Reshaping a nanobody against an archaeal CRM domain-containing protein

The nanobody studied here covers a largely helical surface of a CRM domain-containing protein from Archaea. Two helical stretches, with nearby loops and a strand, present a mixture of hydrophobic side chains, lysines and acidic groups. Nothing was measured in a laboratory: the structures and all effects on binding are computed predictions.

Target sequence: MLQQKEIQLGKKGITPEFIKDIENRLEKHRNITLKVGVLKSIRPEGKADVKKYADELVEKLGEKYTVKTLGFSIFLRKWRKARVPKE

Starting nanobody: QVQLVESGGGVVQPGRSLRLSCAASGFTGSILEMGWYRQAPGKQRELVASIKTFTGRTNYADSVKGRFTISRDNSKNTMYLQMNSLKPEDTAVYYCARLVYLSASRQRYEIYWGQGTQVTVSS

Computed backbone of the complex, before any changes:
Amino acid sequence: MLQQKEIQLGKKGITPEFIKDIENRLEKHRNITLKVGVLKSIRPEGKADVKKYADELVEKLGEKYTVKTLGFSIFLRKWRKARVPKE
Amino acid sequence: QVQLVESGGGVVQPGRSLRLSCAASGFTGSILEMGWYRQAPGKQRELVASIKTFTGRTNYADSVKGRFTISRDNSKNTMYLQMNSLKPEDTAVYYCARLVYLSASRQRYEIYWGQGTQVTVSS
């Protein structure tokens, strides 16, 4: 049985509250992957829209997170150390 | 061109306050995080306080919690550090910094530093 580690990105988009929720979840549940489902109504261009949201998530979450897309979902993980160079 | 310019440093007695300012200009791209770092002679540069630009979430070094406050004025593109109850241990060069997101495809981030401003706390 898979644990439910999923949230939905809805019509409000990527708000500060959405980012704080991701941060809190990945701090509380270390070493997990969080699945973000993208509601159909906010992806009229399909996977291109999902890529734009993923890029924005990378930007907003920062260097300690990795962000990957698969289909119409975005997968997030937090690392203890930055996964990209600061310098 | 990108610039970070600190001001407000000086020599003060223990228990006094100082307010540092960091004026920024020329930044393109997304600013993820802004912060203050300090470096005392013979020591490594350490984080003092930071603020994430999108969420407003702050982080403070344990040694300054309750005494220092980071803030910003987006209309002036300026960040501040209010330093209260200063101690001799706070003596250092203080640097403002910005963490900038450059590229989604390469997940590239860079940190930009100011030139530093000296804070000296002594009797």

Residues are numbered sequentially along each chain, not by an antibody scheme. In the starting model, the binder's CDR2 loop rests F54 and T55 on the target around I19, while its R57 reaches target E23 and N24. Binder S30 and L32 in CDR1, and Y101 and Y109 in CDR3, gather along the target stretch from V58 to E63. Each variant below is built from the best design so far, the incumbent, and compared with it.

After I111T, the predicted affinity for the target is higher. Neither isoleucine nor threonine at this CDR3 position keeps a lasting contact with the target, so the contacts do not explain the gain. The swap is carried forward.

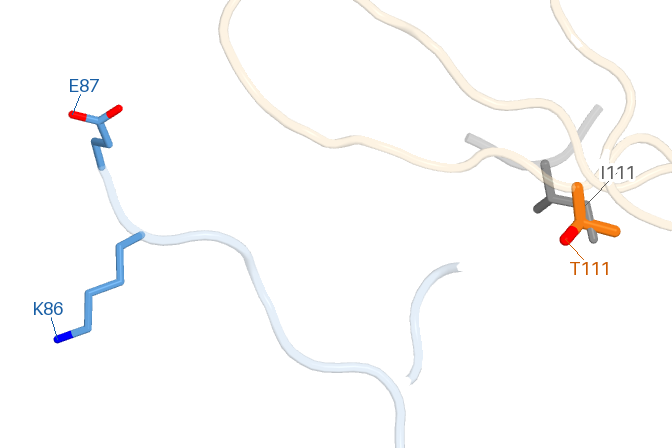
Close-up of I111T, with the old side chain in gray, the new one in orange, and target K86 and E87 in blue. The close-ups each come from a single predicted structure, whose polar contacts are dashed; the discussion ignores those that don't recur across predictions.

Set against the incumbent, the L99P/Y101H variant is predicted to bind far more weakly. Beforehand, binder L99 grazes target E63 and binder Y101 lies against target E59; afterwards, the model cannot place the nanobody reliably. Proline restricts the backbone and may distort the base of CDR3, while histidine offers a smaller, more polar ring. Either could be responsible, and both are dropped.

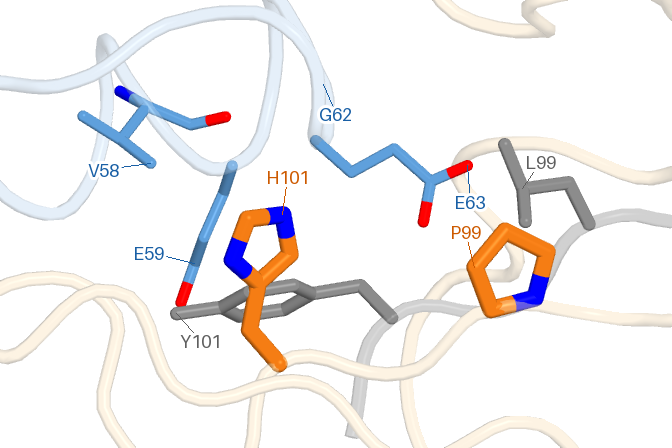
L99P/Y101H with target V58, E59, G62 and E63.

Affinity after Y109V is computed to be greatly reduced. The binder's tyrosine hydrogen-bonds to the backbone of target V58 and covers G62 and E63, whereas valine yields no dependable complex. Glycine has no side chain, so it leaves backbone exposed for a flat ring to lie on. A short, branched valine probably cannot reach across that surface. The incumbent stands.

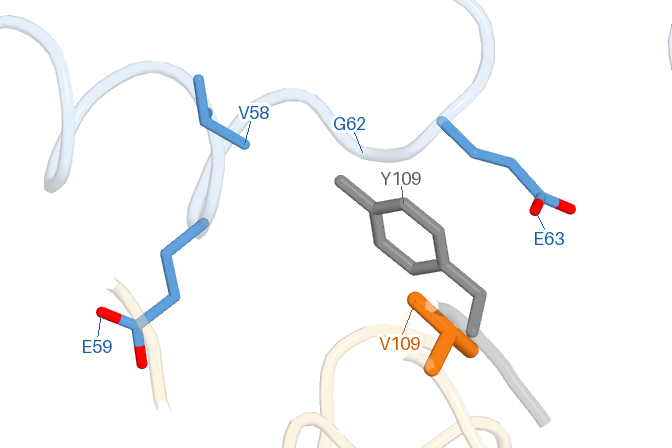
Y109V with target V58, E59, G62 and E63.

When you put L32P into the binder, predicted affinity roughly holds. Leucine in this CDR1 position leans on target E59, which proline only brushes. Elsewhere, binder K52 gains a hydrogen bond to the backbone of target L61, and binder L99 settles against target E63. The loss and the gains may cancel, and the incumbent keeps its leucine.

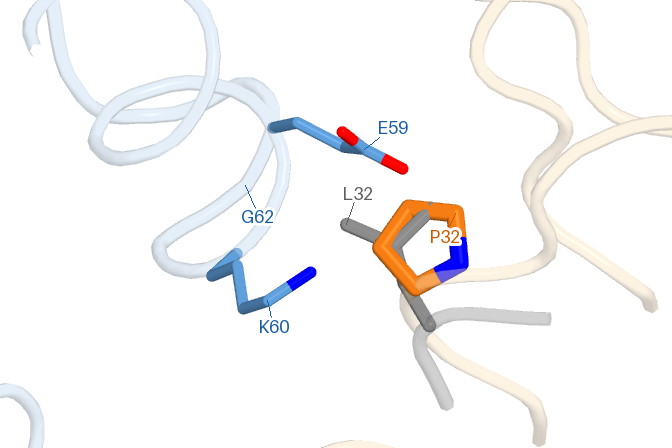
L32P with target E59, K60 and G62.

After L32D, the modelled affinity is much lower. Leucine's contact with target E59 gives way to a complex with no well-defined arrangement. Since proline is tolerated here, losing leucine is unlikely to be the whole cause. More plausibly, aspartate brings a negative charge too close to the target's glutamate. The swap is discarded.

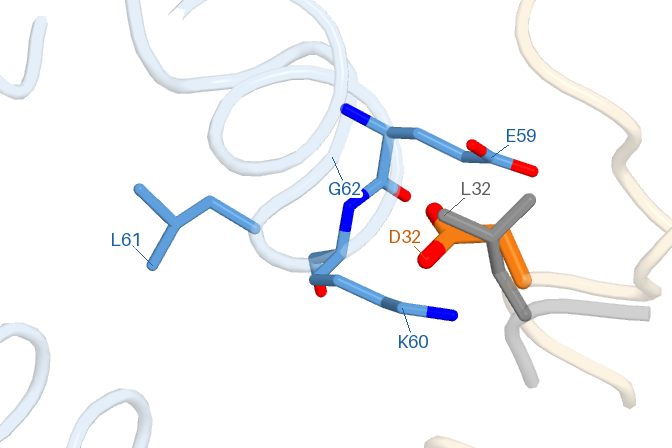
L32D with target E59, K60, L61 and G62.

The R57L variant is expected to bind more weakly than the incumbent. This CDR2 arginine forms a salt bridge with target E23 and a hydrogen bond with N24. Leucine's side chain can do neither, and the nanobody's placement becomes uncertain. This polar part of the helix appears to suit a long, charged hydrogen-bond donor, and arginine stays.

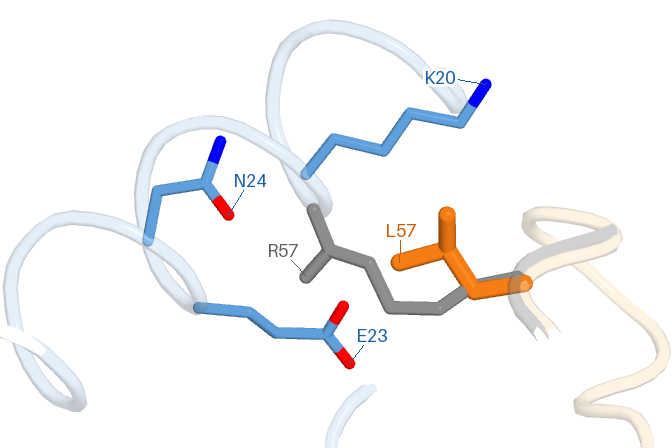
R57L with target K20, E23 and N24.

Predicted affinity after S30Y is reduced. The small CDR1 serine sits against target E59 and hydrogen-bonds to it. Tyrosine touches both E59 and K60 on the target but loses that bond, and the nanobody shifts, bringing its L32 onto target G62. The added contact seems a poor exchange for the hydrogen bond and the original fit, so serine is retained.

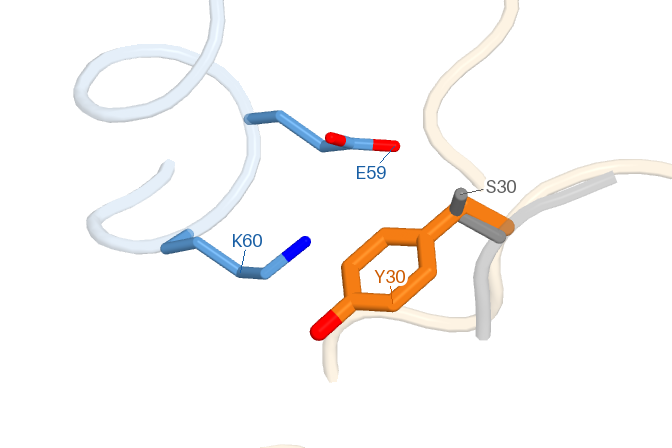
S30Y with target E59 and K60.

When you put R106N into CDR3, computed affinity stays about level. The arginine has no persistent partner, and asparagine merely skims target V84 and E87. A side chain so loosely involved probably contributes little, which would explain why removing its charge goes unnoticed. The incumbent is unchanged.

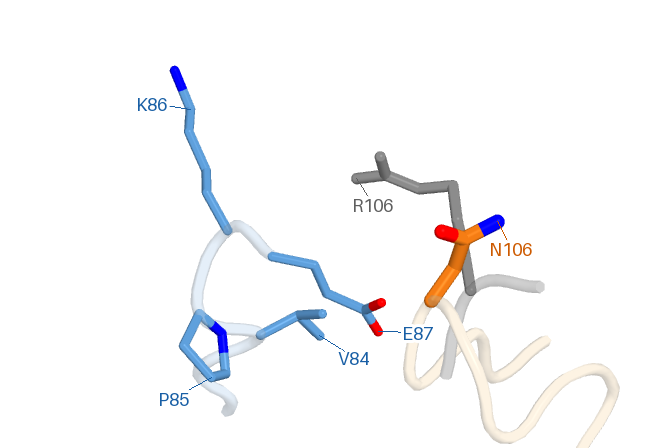
R106N with target V84, P85, K86 and E87.

After F54R/Q107V, the predicted affinity is far lower. Binder F54 nestles among target I14, T15, P16, I19 and K60, and binder Q107 rests on target V58. With both replaced, no convincing binding mode emerges. Arginine looks ill suited to a mostly hydrophobic site bordered by a lysine, but this pair cannot separate its effect from that of the valine. Neither swap is kept.

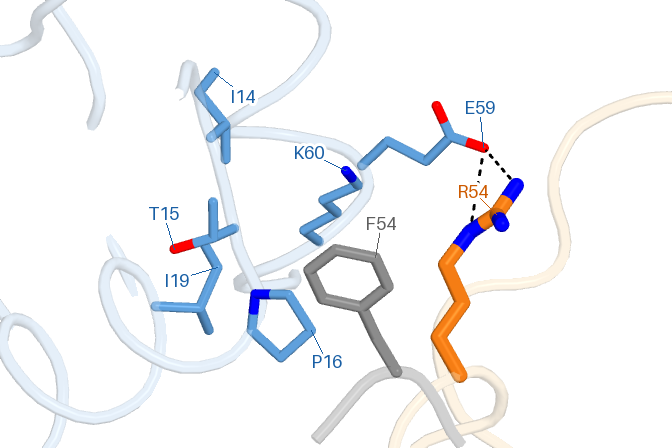
F54R with target I14, T15, P16, I19, E59 and K60.

Compared with the incumbent, the Y109F variant is predicted to bind more tightly. Removing the hydroxyl removes the hydrogen bond to the backbone of target V58, but the ring now lies against V58 as well as G62 and E63. Binder L32 also gains contact with target G62. Read alongside Y109V, this suggests that the ring is what matters: a hydroxyl must shed water to enter an interface, and its hydrogen bond may not repay that cost. Y109F joins I111T in the incumbent.

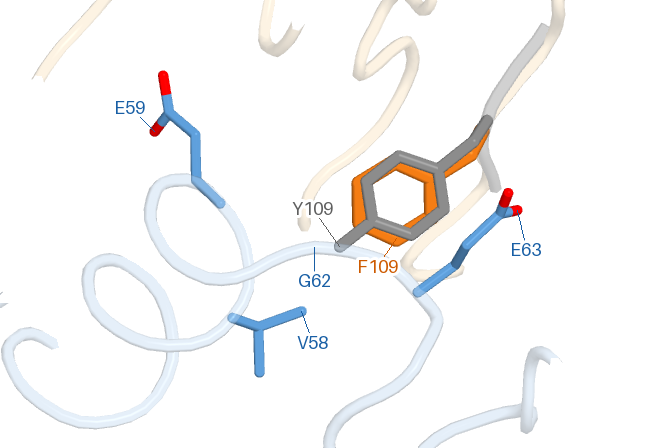
Y109F with target V58, E59, G62 and E63.

Modelled affinity after L99T/Y101L is improved. Both CDR3 side chains become smaller and touch less: threonine only grazes target E63, where leucine sat against it, and the new L101 keeps target E59 but gives up V58. Binder L32 also leaves target K60.

The new contacts lie elsewhere. In the binder's framework, Y37 meets target P85 and R45 forms a salt bridge with target E87, while binder Q107 hydrogen-bonds to the backbone of target V67. Trimming CDR3 may let these other parts seat more closely, though neither swap can be credited alone. Both are carried forward.

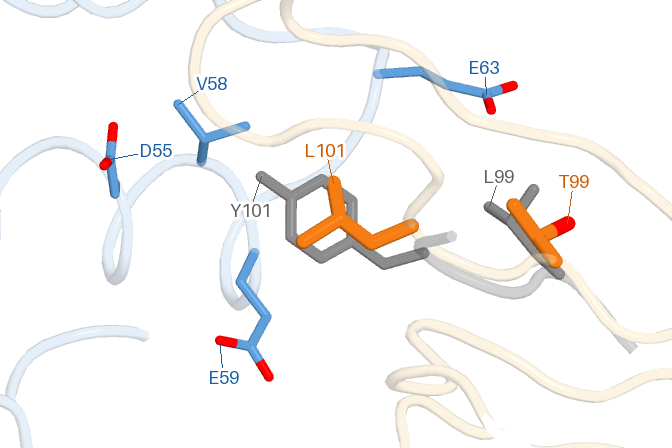
L99T/Y101L with target D55, V58, E59 and E63.

When you put T99D into this new incumbent, predicted affinity falls. Aspartate trades threonine's faint contact with target E63 for a salt bridge to target R83, and binder L32 picks up target E59. However, binder R45 loses both its packing and its salt bridge with target E87. One ion pair seems to come at the cost of another, and an acid near target E63 may add repulsion. Threonine stays.

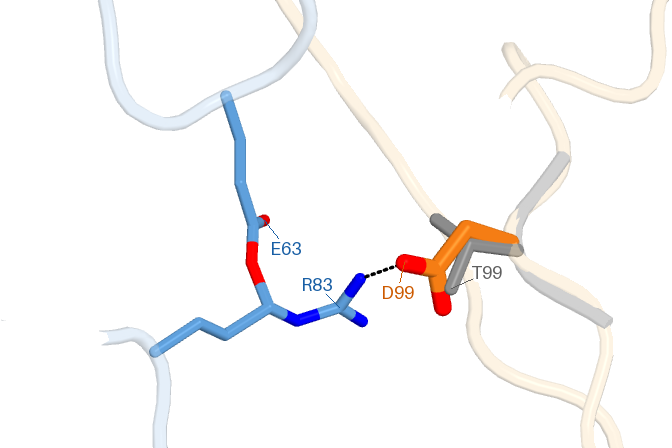
T99D with target E63 and R83.

After F54I/R57K, the computed affinity is much lower. Both CDR2 swaps look conservative, yet the model no longer settles on a complex. Isoleucine lacks the broad ring that spans target P16, I19 and K60. Lysine keeps the charge but lacks the forked tip of arginine, which lies along target K20 and engages E23 and N24 together. Shape may therefore matter at either position or both, and the pair is rejected.

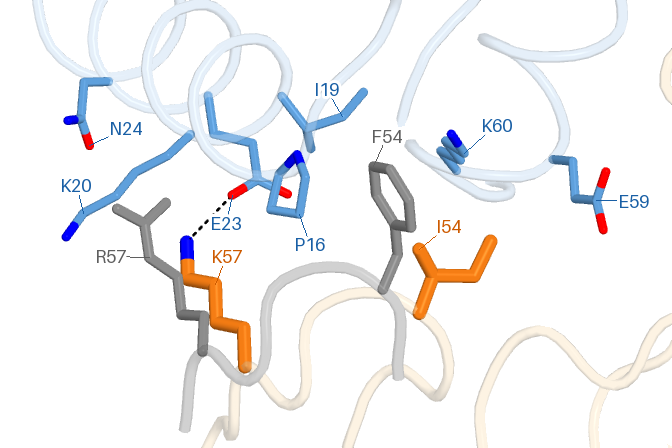
F54I/R57K with target P16, I19, K20, E23, N24 and K60.

The T55L/S105H variant is predicted to bind far more weakly than the incumbent. In CDR2, threonine fits against target P16, I19 and K20, while leucine retains only P16. In CDR3, histidine rests on target K51, where serine brushed K51 and D55, and binder Q107 gains packing on target V67. Meanwhile CDR1 loosens: its S30 loses target E59, hydrogen bond included, and its L32 loses target G62. Extra bulk at one or both sites may prop the interface apart. Neither swap is adopted.

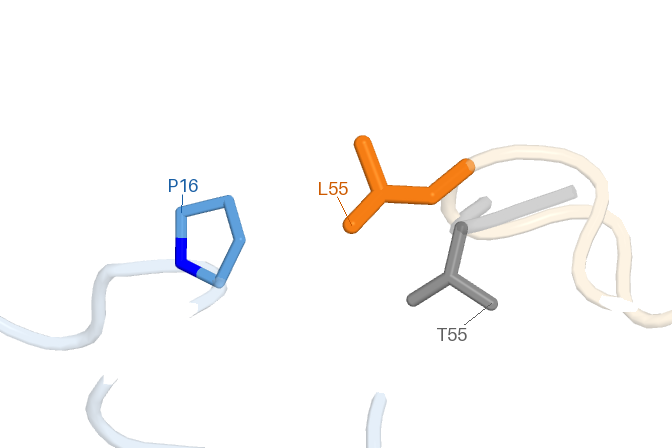
T55L with target P16, the old binder laid onto the new pose.

Affinity after L32P, now made in the current incumbent, is predicted to improve. Here leucine touches target G62, and proline again makes only glancing contact with target E59, so the contacts offer no clear explanation. Proline might steady CDR1 in a shape that suits the altered CDR3. The same swap was about neutral before Y109F and L99T/Y101L, showing how an outcome can depend on the surrounding sequence. This time it is carried forward.

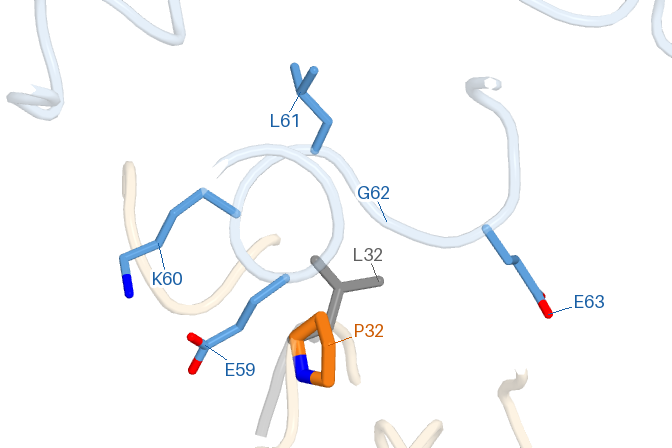
L32P with target E59, K60, L61, G62 and E63.

When you put F54Y into the binder, expected affinity is about the same. The ring still contacts target T15, P16, I19 and K60, and its new hydroxyl hydrogen-bonds to K60 and the backbone of I14. Those bonds may just offset the cost of taking the hydroxyl out of water. With no clear advantage to tyrosine, phenylalanine remains.

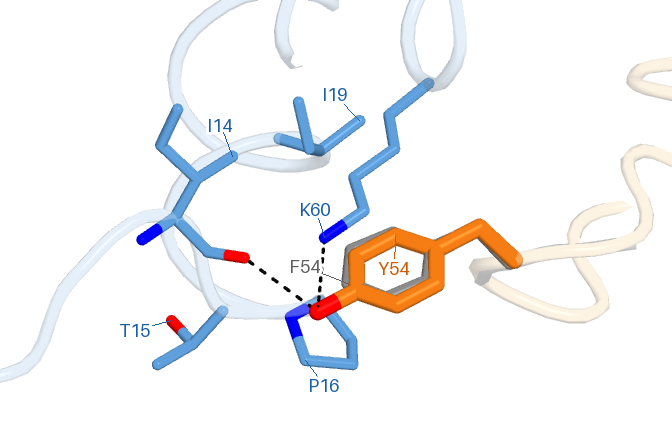
F54Y with target I14, T15, P16, I19 and K60.

After T99Y/L101Q, the predicted affinity is far lower. In the incumbent, binder T99 lightly touches target E63 and binder L101 leans on target E59; the variant has no trustworthy placement. Tyrosine may crowd the base of CDR3, and glutamine puts a polar amide where a hydrocarbon sat. Their effects cannot be told apart, and both are dropped.

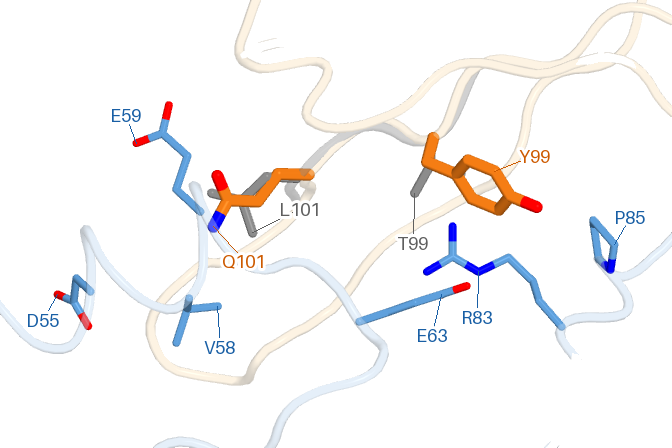
T99Y/L101Q with target D55, V58, E59, E63, R83 and P85.

Against the incumbent, the F54D variant is computed to bind much more weakly. Aspartate forms a salt bridge with target K60 but abandons I14, T15, P16 and I19. The nanobody shifts, and its T55 comes off target P16. An ion pair apparently cannot replace the ring's broad hydrophobic contact, and the incumbent stands.

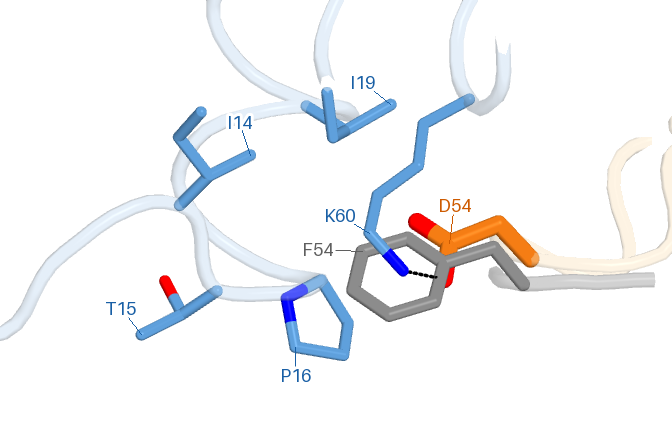
F54D with target I14, T15, P16, I19 and K60.

Predicted affinity after F54P is sharply reduced. Of the ring's partners on the target, proline keeps only K60, and neighbouring binder T55 loses target P16 and K20. Being nonpolar is evidently not enough: proline is probably too compact to fill the site and may also bend CDR2. Phenylalanine is retained.

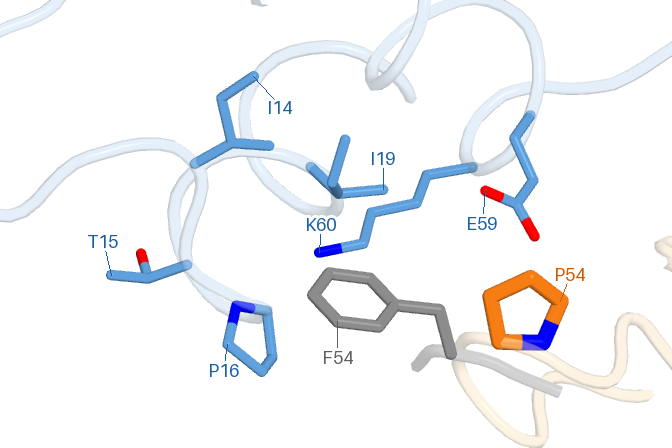
F54P with target I14, T15, P16, I19, E59 and K60.

The best design overall carries L32P/L99T/Y101L/Y109F/I111T. It is predicted to bind far better than the starting nanobody, and its interface is modelled with confidence.

Final nanobody: QVQLVESGGGVVQPGRSLRLSCAASGFTGSIPEMGWYRQAPGKQRELVASIKTFTGRTNYADSVKGRFTISRDNSKNTMYLQMNSLKPEDTAVYYCARTVLLSASRQRFETYWGQGTQVTVSS

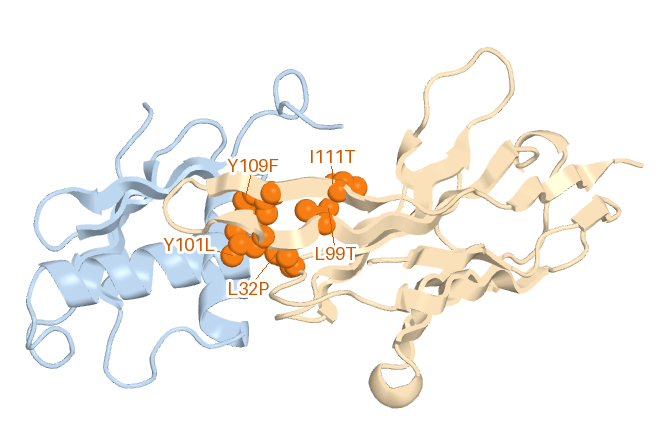
The whole final complex, with the target in pale blue, the binder in pale orange, and side chains that differ from the start as orange spheres.

For this target, the predictions favor a binder with two aromatic anchors. Binder position 54 needs a ring to span target I14, T15, P16, I19 and K60, with phenylalanine and tyrosine serving about equally. Binder position 109 needs one over target V58, G62 and E63, and there phenylalanine is preferred.

Around those anchors, the predictions favor closely fitted polar residues. Binder R57 pairs with target E23 and N24, and in the final model binder K52 also forms a salt bridge with E23. A small hydrogen-bonding residue at binder position 30 suits target E59, while binder T55 fits against target P16, I19 and K20, although it was never swapped alone. In CDR3, T99 and L101 are favored as a pair, and Q107 reaches the backbone of target V67. Binder T111 and, in this background, P32 help despite little or no direct contact.

The predictions argue against replacing either anchor with a non-aromatic side chain, putting an acid at binder position 32 or 99 near the target's glutamates, exchanging binder R57 for a hydrophobic residue, or adding bulk at binder position 30. Larger residues at binder positions 55, 99 and 105 are suspect too, though that evidence comes from paired swaps. A new hydrogen bond or salt bridge should always be weighed against the contacts it displaces.